Scientist: The target is an HTH gntR-type domain-containing protein, with this sequence: MSWTFDNKKPIYLQIMEKIKLQIVSHTLEPNQQLPTVRELASEAGVNPNTIQRALSDLEREGFVYSKRTTGRFVTKDKELIAQSRKQLSEEELEHFVSSMTHFGYEKEELPGVVSDYIKGV

The starting binder is a nanobody, numbered sequentially along its chain: QVQLVESGGGLVQPGGSLRLSCAASGSTVSLYLMGWYRQAPGEQRESVASMTRLGSPFYADSVKGRFTISRDNAKNTVALQMNSLKPEDTAVYYCHAFRSYGSDYGNYWGQGTQVTVSS

Predicted starting complex, target first:
């Protein structure tokens, strides 16, 4: 429905990644309450147990915390969020460099390619 | 599969130092966000320090200036140098490796090593 998944990768990891993207983009703000397990499962079109695993792992990593009887919330730790943004950005850069070198570009050409693209938007 | 094994924990007096080490097997630490977490009895696990694959560090406020994360790609290890230790640093410390891209994706935890800072 509103989420699409790659079949080659465990669904719970992709859910973690999508929630982290919402956190780093401020679609989910620091200290914001997350949707319930059932709401997330419905939105993503997945088994609630898969959502529960993803949320538990996000809690272990410190991106989500629980308040008894109230629910789960996005971390207040803005520096942890910024670290996640750096890691996700580095993964995007790795993908970009891999693709461009496969197309035949030398790594030394890539700064100019990016600069030209940005100027032409 | 990546396996992470922590070592270097122990008992130390306040103001002392310890160096934790995390040895990885099954892949190379340079592909991952590598981190150290800790959990005291009755508390939630918390992030202590981490390093992105390109080397950008993070430190929790409670450990800034006292703890240093480092990575040794040749030995395939990540270390946490802990100086000026306090009783509130007492916890089980866990090594963590995370990567969401490519064929080496994964979310791996070590077994933990106990650090006790006793007065």
């Amino acid at each position: 429905m509103s989420w699409t998944f790659d079949n080659k990768k465990p669904i719970y990891l992709q859910i973690m990644e999508k929630i982290k993207l919402q956190i780093v983009s401020h679609t989910l703000e620091p200290n914001q309450q997350l949707p319930t397990v059932r709401e997330l499962a419905s939105e993503a079109g997945v088994n609630p147990n898969t959502i529960q695993r993803a949320l538990s792992d996000l809690e272990r990593e410190g991106f989500v915390y629980s308040k008894r009887t109230t629910g789960r919330f996005v971390t207040k730790d803005k520096e942890l969020i910024a670290q996640s943004r750096k890691q996700l950005s580095e993964e995007e850069l790795e993908h970009f460099v891999s693709s461009m070198t496969h197309f035949g570009y030398e790594k030394e050409e890539l700064p100019g390619v990016v600069s030209d693209y940005i100027k032409g938007v | 599969q990546v396996q992470l094994v922590e070592s270097g924990g122990g008992l130390v007096q306040p103001g002392g130092s310890l160096r934790l080490s995390c040895a990885a097997s099954g892949s190379t630490v340079s592909l991952y966000l590598m981190g150290w977490y800790r959990q005291a009895p009755g508390e939630q696990r918390e992030s202590v320090a981490s390093m992105t694959r390109l080397g950008s560090p993070f430190y929790a406020d409670s450990v800034k200036g006292r703890f240093t994360i480092s990575r040794d790609n040749a030995k395939n290890t990540v270390a946490l140098q802990m100086n000026s230790l306090k009783p509130e640093d007492t916890a089980v410390y866990y090594c963590h490796a995370f990567r969401s891209y490519g064929s080496d994706y994964g979310n791996y935890w070590g077994q933990g090593t106990q650090v006790t800072v006793s007065s």

All structures and binding effects here are computed, not measured.

What does R53L do in the binder's CDR2?

Colleague: The modelled interaction gets stronger. Arginine formed a salt bridge with the target's E94. Leucine gives that up and lies against the target's E90 and E91, keeping the backbone hydrogen bonds to Q87 and E90. Glutamate has a nonpolar stretch before its charged tip, and covering it may be worth more here than the ion pair. This becomes the working design.

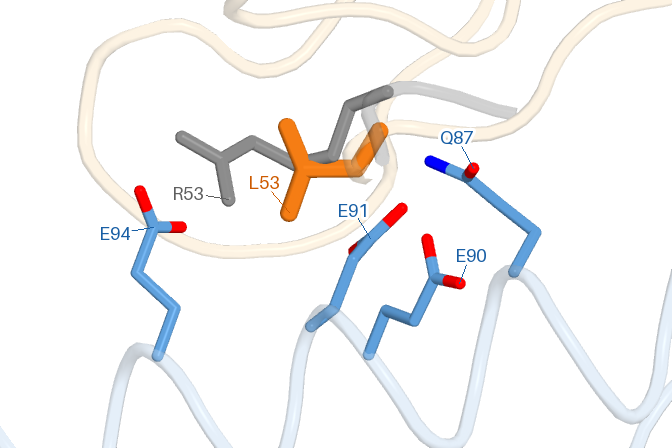
R53L near the target's Q87, E90, E91 and E94, with the old side chain gray, the new one orange and target residues blue. In every panel, a dashed line is a polar contact in that particular model; a bond that most other predictions lack is treated as absent in the text.

Scientist: How about Y101T, in CDR3?

Colleague: The prediction hardly moves. Tyrosine rested against the target's E91 and H95 and hydrogen-bonded to H95. Threonine loses those contacts but adds a side-chain hydrogen bond to E91, while the backbone bond to E91 persists. The ring seems dispensable, though the working design keeps it.

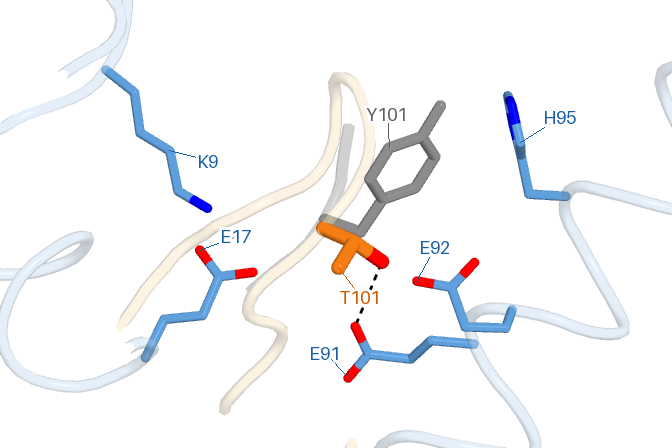
Y101T with the target's E91, E92 and H95.

Scientist: And F58Y with Y59N, both in CDR2?

Colleague: The calculation favors the pair. Phenylalanine 58 lay against the target's A82, Q83 and K86. Tyrosine sits along E79, L80 and Q83 instead, and its hydroxyl can reach the target's D77 for a hydrogen bond. Binder position 59 only grazes the target's E79 either way. That makes F58Y the likelier contributor, though it isn't tested alone. Both mutations carry forward.

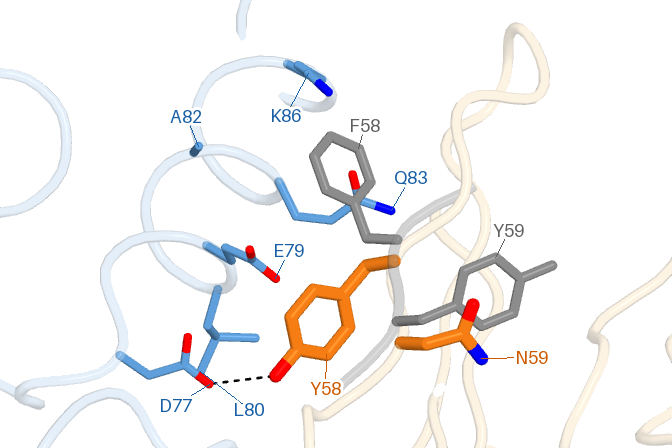
F58Y and Y59N with the target's D77, E79, L80 and Q83.

Scientist: What happens with L33Y in CDR1, plus S56G and P57I in CDR2?

Colleague: The modelled interaction gets much weaker. Leucine 33 touched the target's Q87, and tyrosine touches Q83 as well. Position 56 keeps its backbone hydrogen bond to Q83, and 57 stays at the fringe. Elsewhere, the binder's T52 loses its packing with the target's E90, and its S100 lets go of K9 and E17. This design can't separate the three mutations, and none is kept.

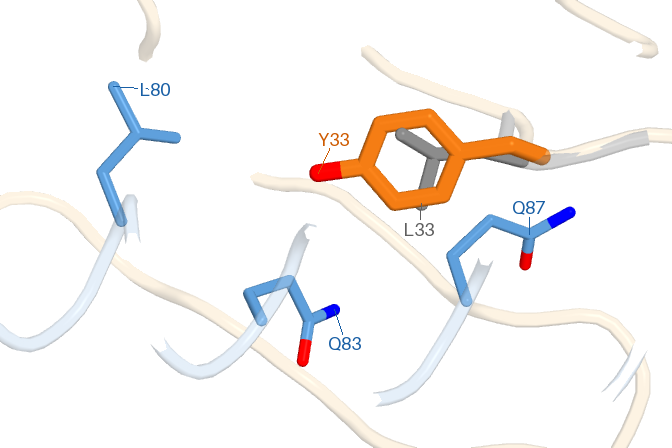
L33Y with the target's L80, Q83 and Q87.

Scientist: What about L33Y by itself?

Colleague: That is strongly disfavored too, so it could account for the previous loss. The ring again meets the target's Q83 and Q87, but the binder's Y37 loses its hydrogen bond to the backbone of the target's E61, and the binder's H96 no longer rests against that residue. I infer that the bulkier side chain disturbs how the nanobody sits. Leucine stays.

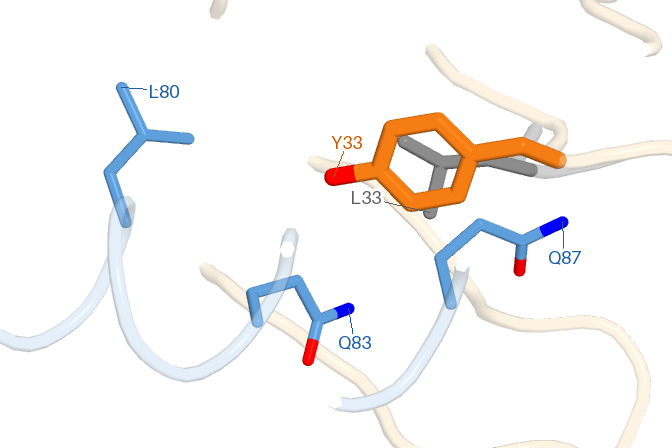
L33Y on its own, beside the target's Q83 and Q87.

Scientist: Suppose we combine P57I and N59Y in CDR2 with N107Y in CDR3?

Colleague: Predicted binding strengthens. Asparagine 107 hydrogen-bonded to the target's E61, whereas tyrosine spreads over L13, M16 and E61, pairing an aromatic ring with hydrophobic side chains. Positions 57 and 59 remain marginal, with 59 back to its original tyrosine, although the binder's neighboring S56 gains hydrogen bonds to the target's Q83 and K86. Either region could contribute. All three mutations enter the working design.

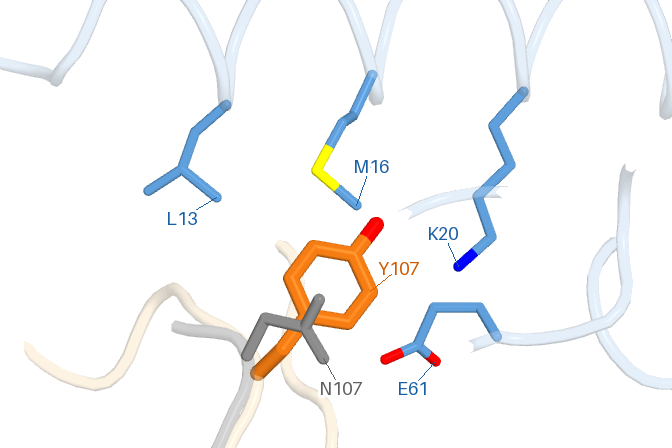
N107Y with the target's L13, M16 and E61.

Scientist: What does Y107A do from there?

Colleague: It weakens the modelled interaction. Alanine cannot reach the target's L13 or M16 and only brushes E61. As a single mutation, it supports the idea that the tyrosine helps by covering this patch. We keep Y107.

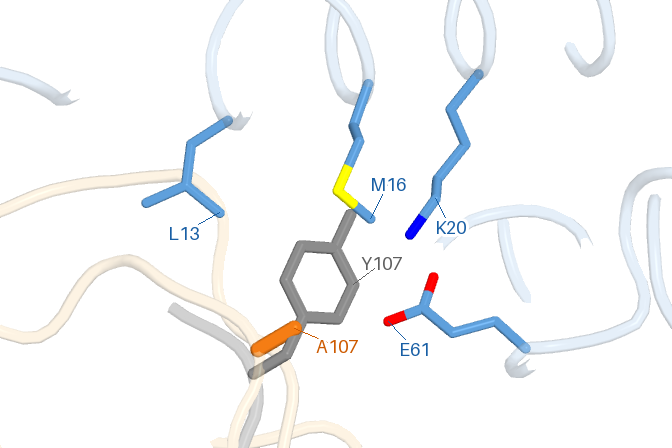
Y107A beside the target's L13, M16 and E61.

Scientist: How does S50D in CDR2 fare together with Y101I?

Colleague: The calculation heavily disfavors it, and the nanobody binds in a different orientation. Serine 50 hydrogen-bonded to the target's Q83, while aspartate forms a salt bridge with R60. Residue 101 leaves the target's E91 for K20, L21 and L88. Those contacts belong to a rearranged complex, so they aren't additions to the old interface. Either mutation could be responsible, and both are dropped.

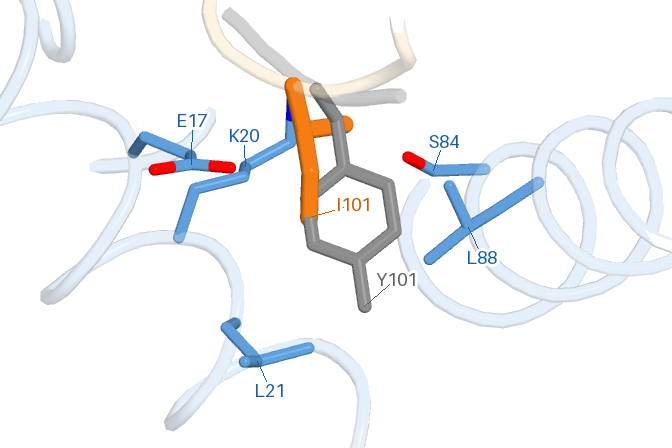
Y101I with the target's K20, L21 and L88, the old binder overlaid on the new pose.

Scientist: And L53K, Y58F and Y107N together?

Colleague: The modelled interaction weakens sharply. Lysine 53 loses leucine's packing against the target's E90 and E91, along with the backbone bond to Q87, and forms no salt bridge despite its acidic neighbors. Phenylalanine 58 lacks the hydroxyl for the target's D77. Asparagine 107 hydrogen-bonds to the target's E61 but uncovers L13 and M16. Each removes something from an earlier gain, though their shares are unknown. The working design stands.

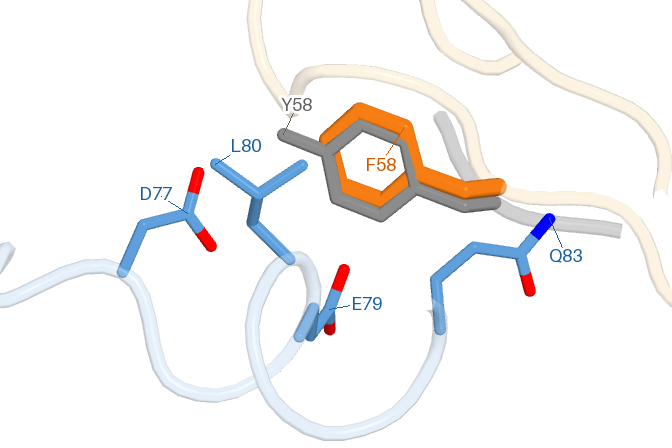
Y58F with the target's D77, E79, L80 and Q83.

Scientist: What about Y32S in CDR1 with S56D?

Colleague: That pair is strongly disfavored, and the calculation can't place the nanobody reliably, so there are no new contacts to interpret. Tyrosine 32 had only skimmed the target's Q87, while serine 56 hydrogen-bonded to Q83 and K86. Aspartate might disrupt those bonds, or the ring might support CDR1, but both ideas are guesses. Neither mutation stays.

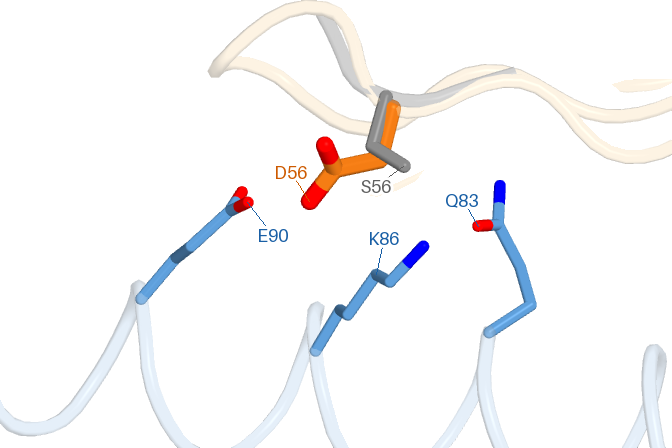
S56D near the target's Q83, K86 and E90, with the variant overlaid on the earlier design's pose.

Scientist: What comes of L54P in CDR2, with Y58Q and Y107F?

Colleague: Predicted binding falls a long way, again without a trustworthy binding mode. Leucine 54 made a backbone hydrogen bond to the target's E90, and proline has no amide hydrogen to donate. Glutamine removes the ring that lay along the target's E79, L80 and Q83, while phenylalanine at 107 removes only a hydroxyl. The first two look more disruptive chemically, but nothing isolates them. All are discarded.

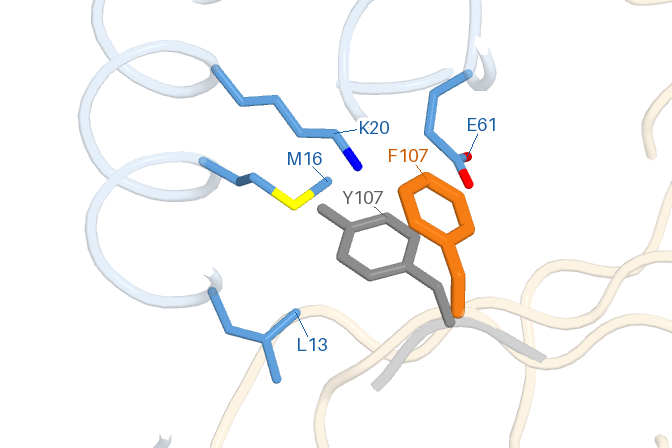
Y107F near the target's L13, M16 and E61, with the variant superimposed on the earlier design's pose.

Scientist: How about L53F with Y101L?

Colleague: The modelled interaction is far weaker. Phenylalanine 53 lies against the target's E90 and E94 rather than E90 and E91, and loses the backbone bond to E90. Leucine 101 keeps its backbone bond to the target's E91 and adds contact with E91 and E92, but the binder's S100 loses its side-chain bond to E91. Since 101 tolerated threonine, I suspect the ring fits poorly at 53, without ruling out Y101L. Neither is adopted.

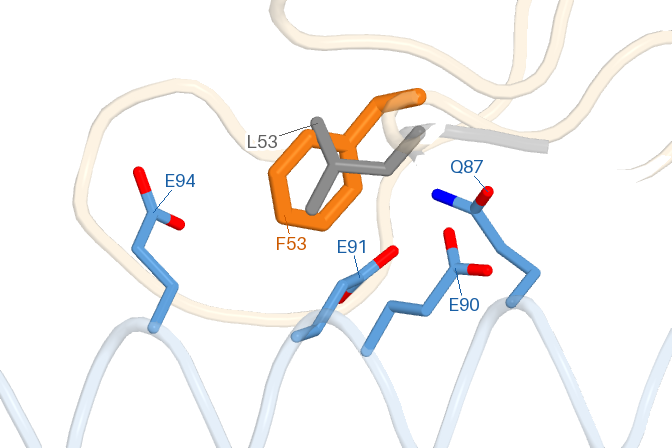
L53F with the target's Q87, E90, E91 and E94.

Scientist: And R99H with Y105F, both in CDR3?

Colleague: The calculation disfavors them. Histidine 99 rests against the target's E91, replacing arginine's salt bridge with E94. Phenylalanine 105 still touches the target's K9 and L13, but loses tyrosine's hydrogen bonds to E17 and the L13 backbone. Both give up polar contacts, so this design alone can't assign the cost. The working design is unchanged.

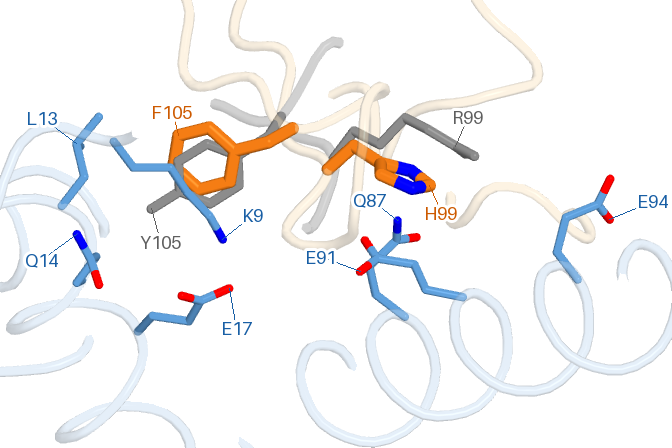
Y105F and R99H with the target's K9, L13, E17, E91 and E94.

Scientist: What does Y32F do?

Colleague: It leaves predicted binding about level. Either ring makes only glancing contact with the target's Q87, so the hydroxyl seems unimportant. The salt bridge between the binder's R99 and the target's E94 also disappears, which suggests that it isn't essential. We stay with tyrosine.

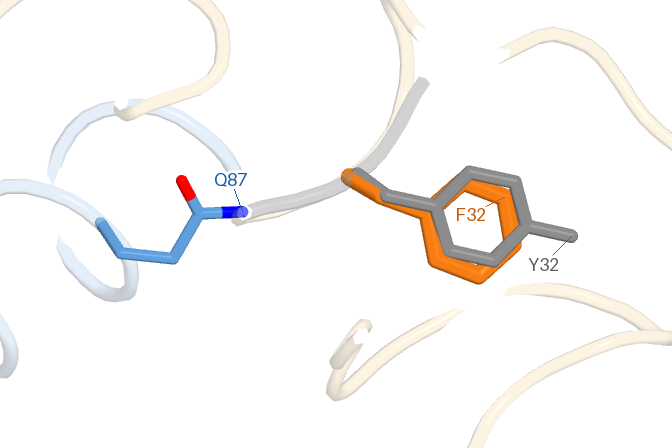
Y32F beside the target's Q87.

Scientist: What if CDR3 takes S100T, Y105F and Y107W?

Colleague: The modelled interaction becomes much weaker. Threonine 100 keeps serine's bonds to the target's E91 and adds contact with L88, but the aromatic residues move. Residue 105 shifts from the target's K9 and L13 to E17, K20 and L21. Tryptophan 107 leaves L13 and M16 for a surface including F63, L80 and S84. The binder's Y37 also loses its hold on the target's E61. Tryptophan may be too large for the original site, though it isn't tested alone. None carries forward.

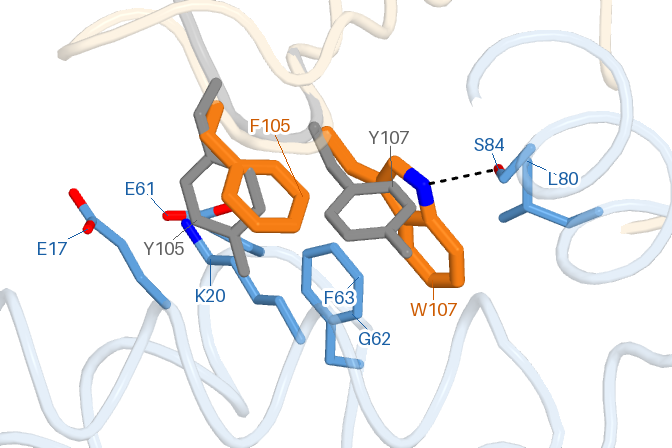
Y107W and Y105F with the target's E17, K20, F63, L80 and S84, the old binder overlaid on the new pose.

Scientist: How does L54I compare?

Colleague: The calculation shows no real preference. Isoleucine, like leucine, lies against the target's E90 and keeps the backbone hydrogen bond to it. Either branching pattern appears to fit, and leucine remains.

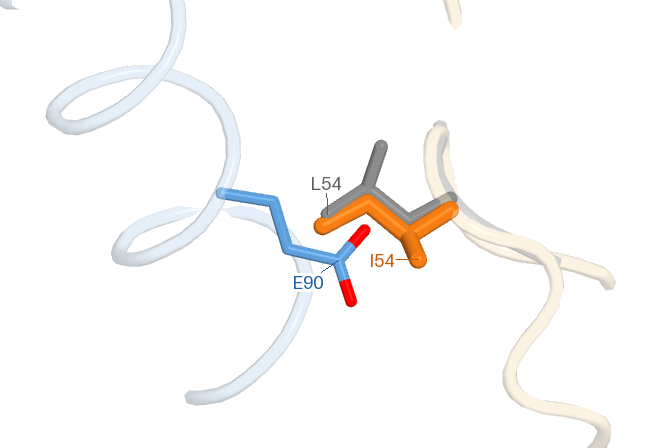
L54I beside the target's E90.

Scientist: And Y105F alone?

Colleague: The modelled interaction is essentially unchanged. The hydrogen bonds to the target's E17 and L13 backbone go, but the ring still lies against K9 and L13, and now E17 too. The hydroxyl therefore looks optional. That points to R99H, or the combination, in the earlier paired loss, although the missing salt bridge alone doesn't explain it. The working design keeps Y105.

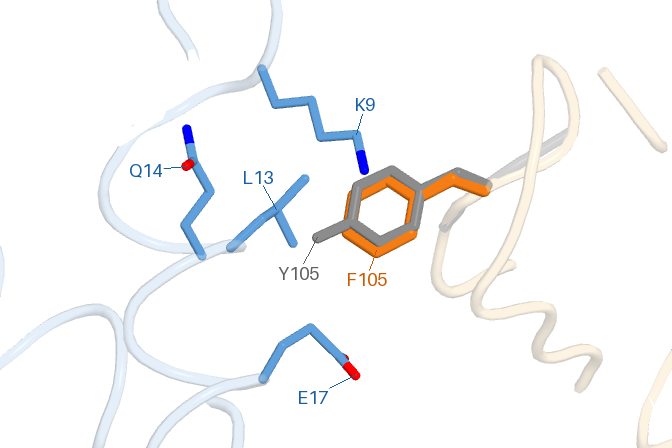
Y105F with the target's K9, L13 and E17.

Scientist: Which design comes out best overall?

Colleague: The one carrying R53L, P57I, F58Y and N107Y. Its predicted binding is far stronger than the starting nanobody's, and its interface is modelled with confidence.

Its sequence is: QVQLVESGGGLVQPGGSLRLSCAASGSTVSLYLMGWYRQAPGEQRESVASMTLLGSIYYADSVKGRFTISRDNAKNTVALQMNSLKPEDTAVYYCHAFRSYGSDYGYYWGQGTQVTVSS

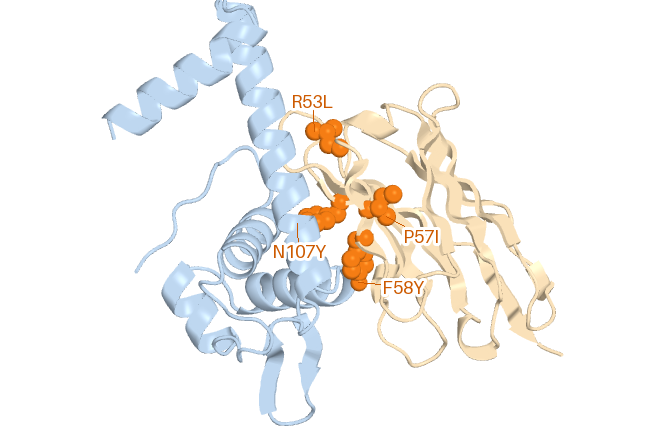
The whole final complex, with the target pale blue, the binder pale orange and side chains that differ from the start as orange spheres.

Scientist: So what does this target want from a binder?

Colleague: The predictions favor close packing, even beside acidic residues. That means leucine at binder position 53 against the target's E90 and E91, and leucine or isoleucine at 54, with their backbone hydrogen bonds intact. Tyrosine at 107 covers the target's L13, M16 and E61, and tyrosine at 58 lies along E79, L80 and Q83 while reaching D77.

Around these, the favored design keeps the binder's S50 and S56 bonded to the target's Q83, Y37 and H96 against E61, and S100 bonded to E91. Arginine is the safer choice at 99. Positions 32 and 105 accept phenylalanine or tyrosine, and 101 tolerates threonine.

The clearest things to avoid are tyrosine at 33 and alanine at 107. Aspartate at 50 or 56, lysine or phenylalanine at 53, proline at 54, glutamine at 58 and tryptophan at 107 are also suspect, but the calculation disfavors them only in combination with other mutations.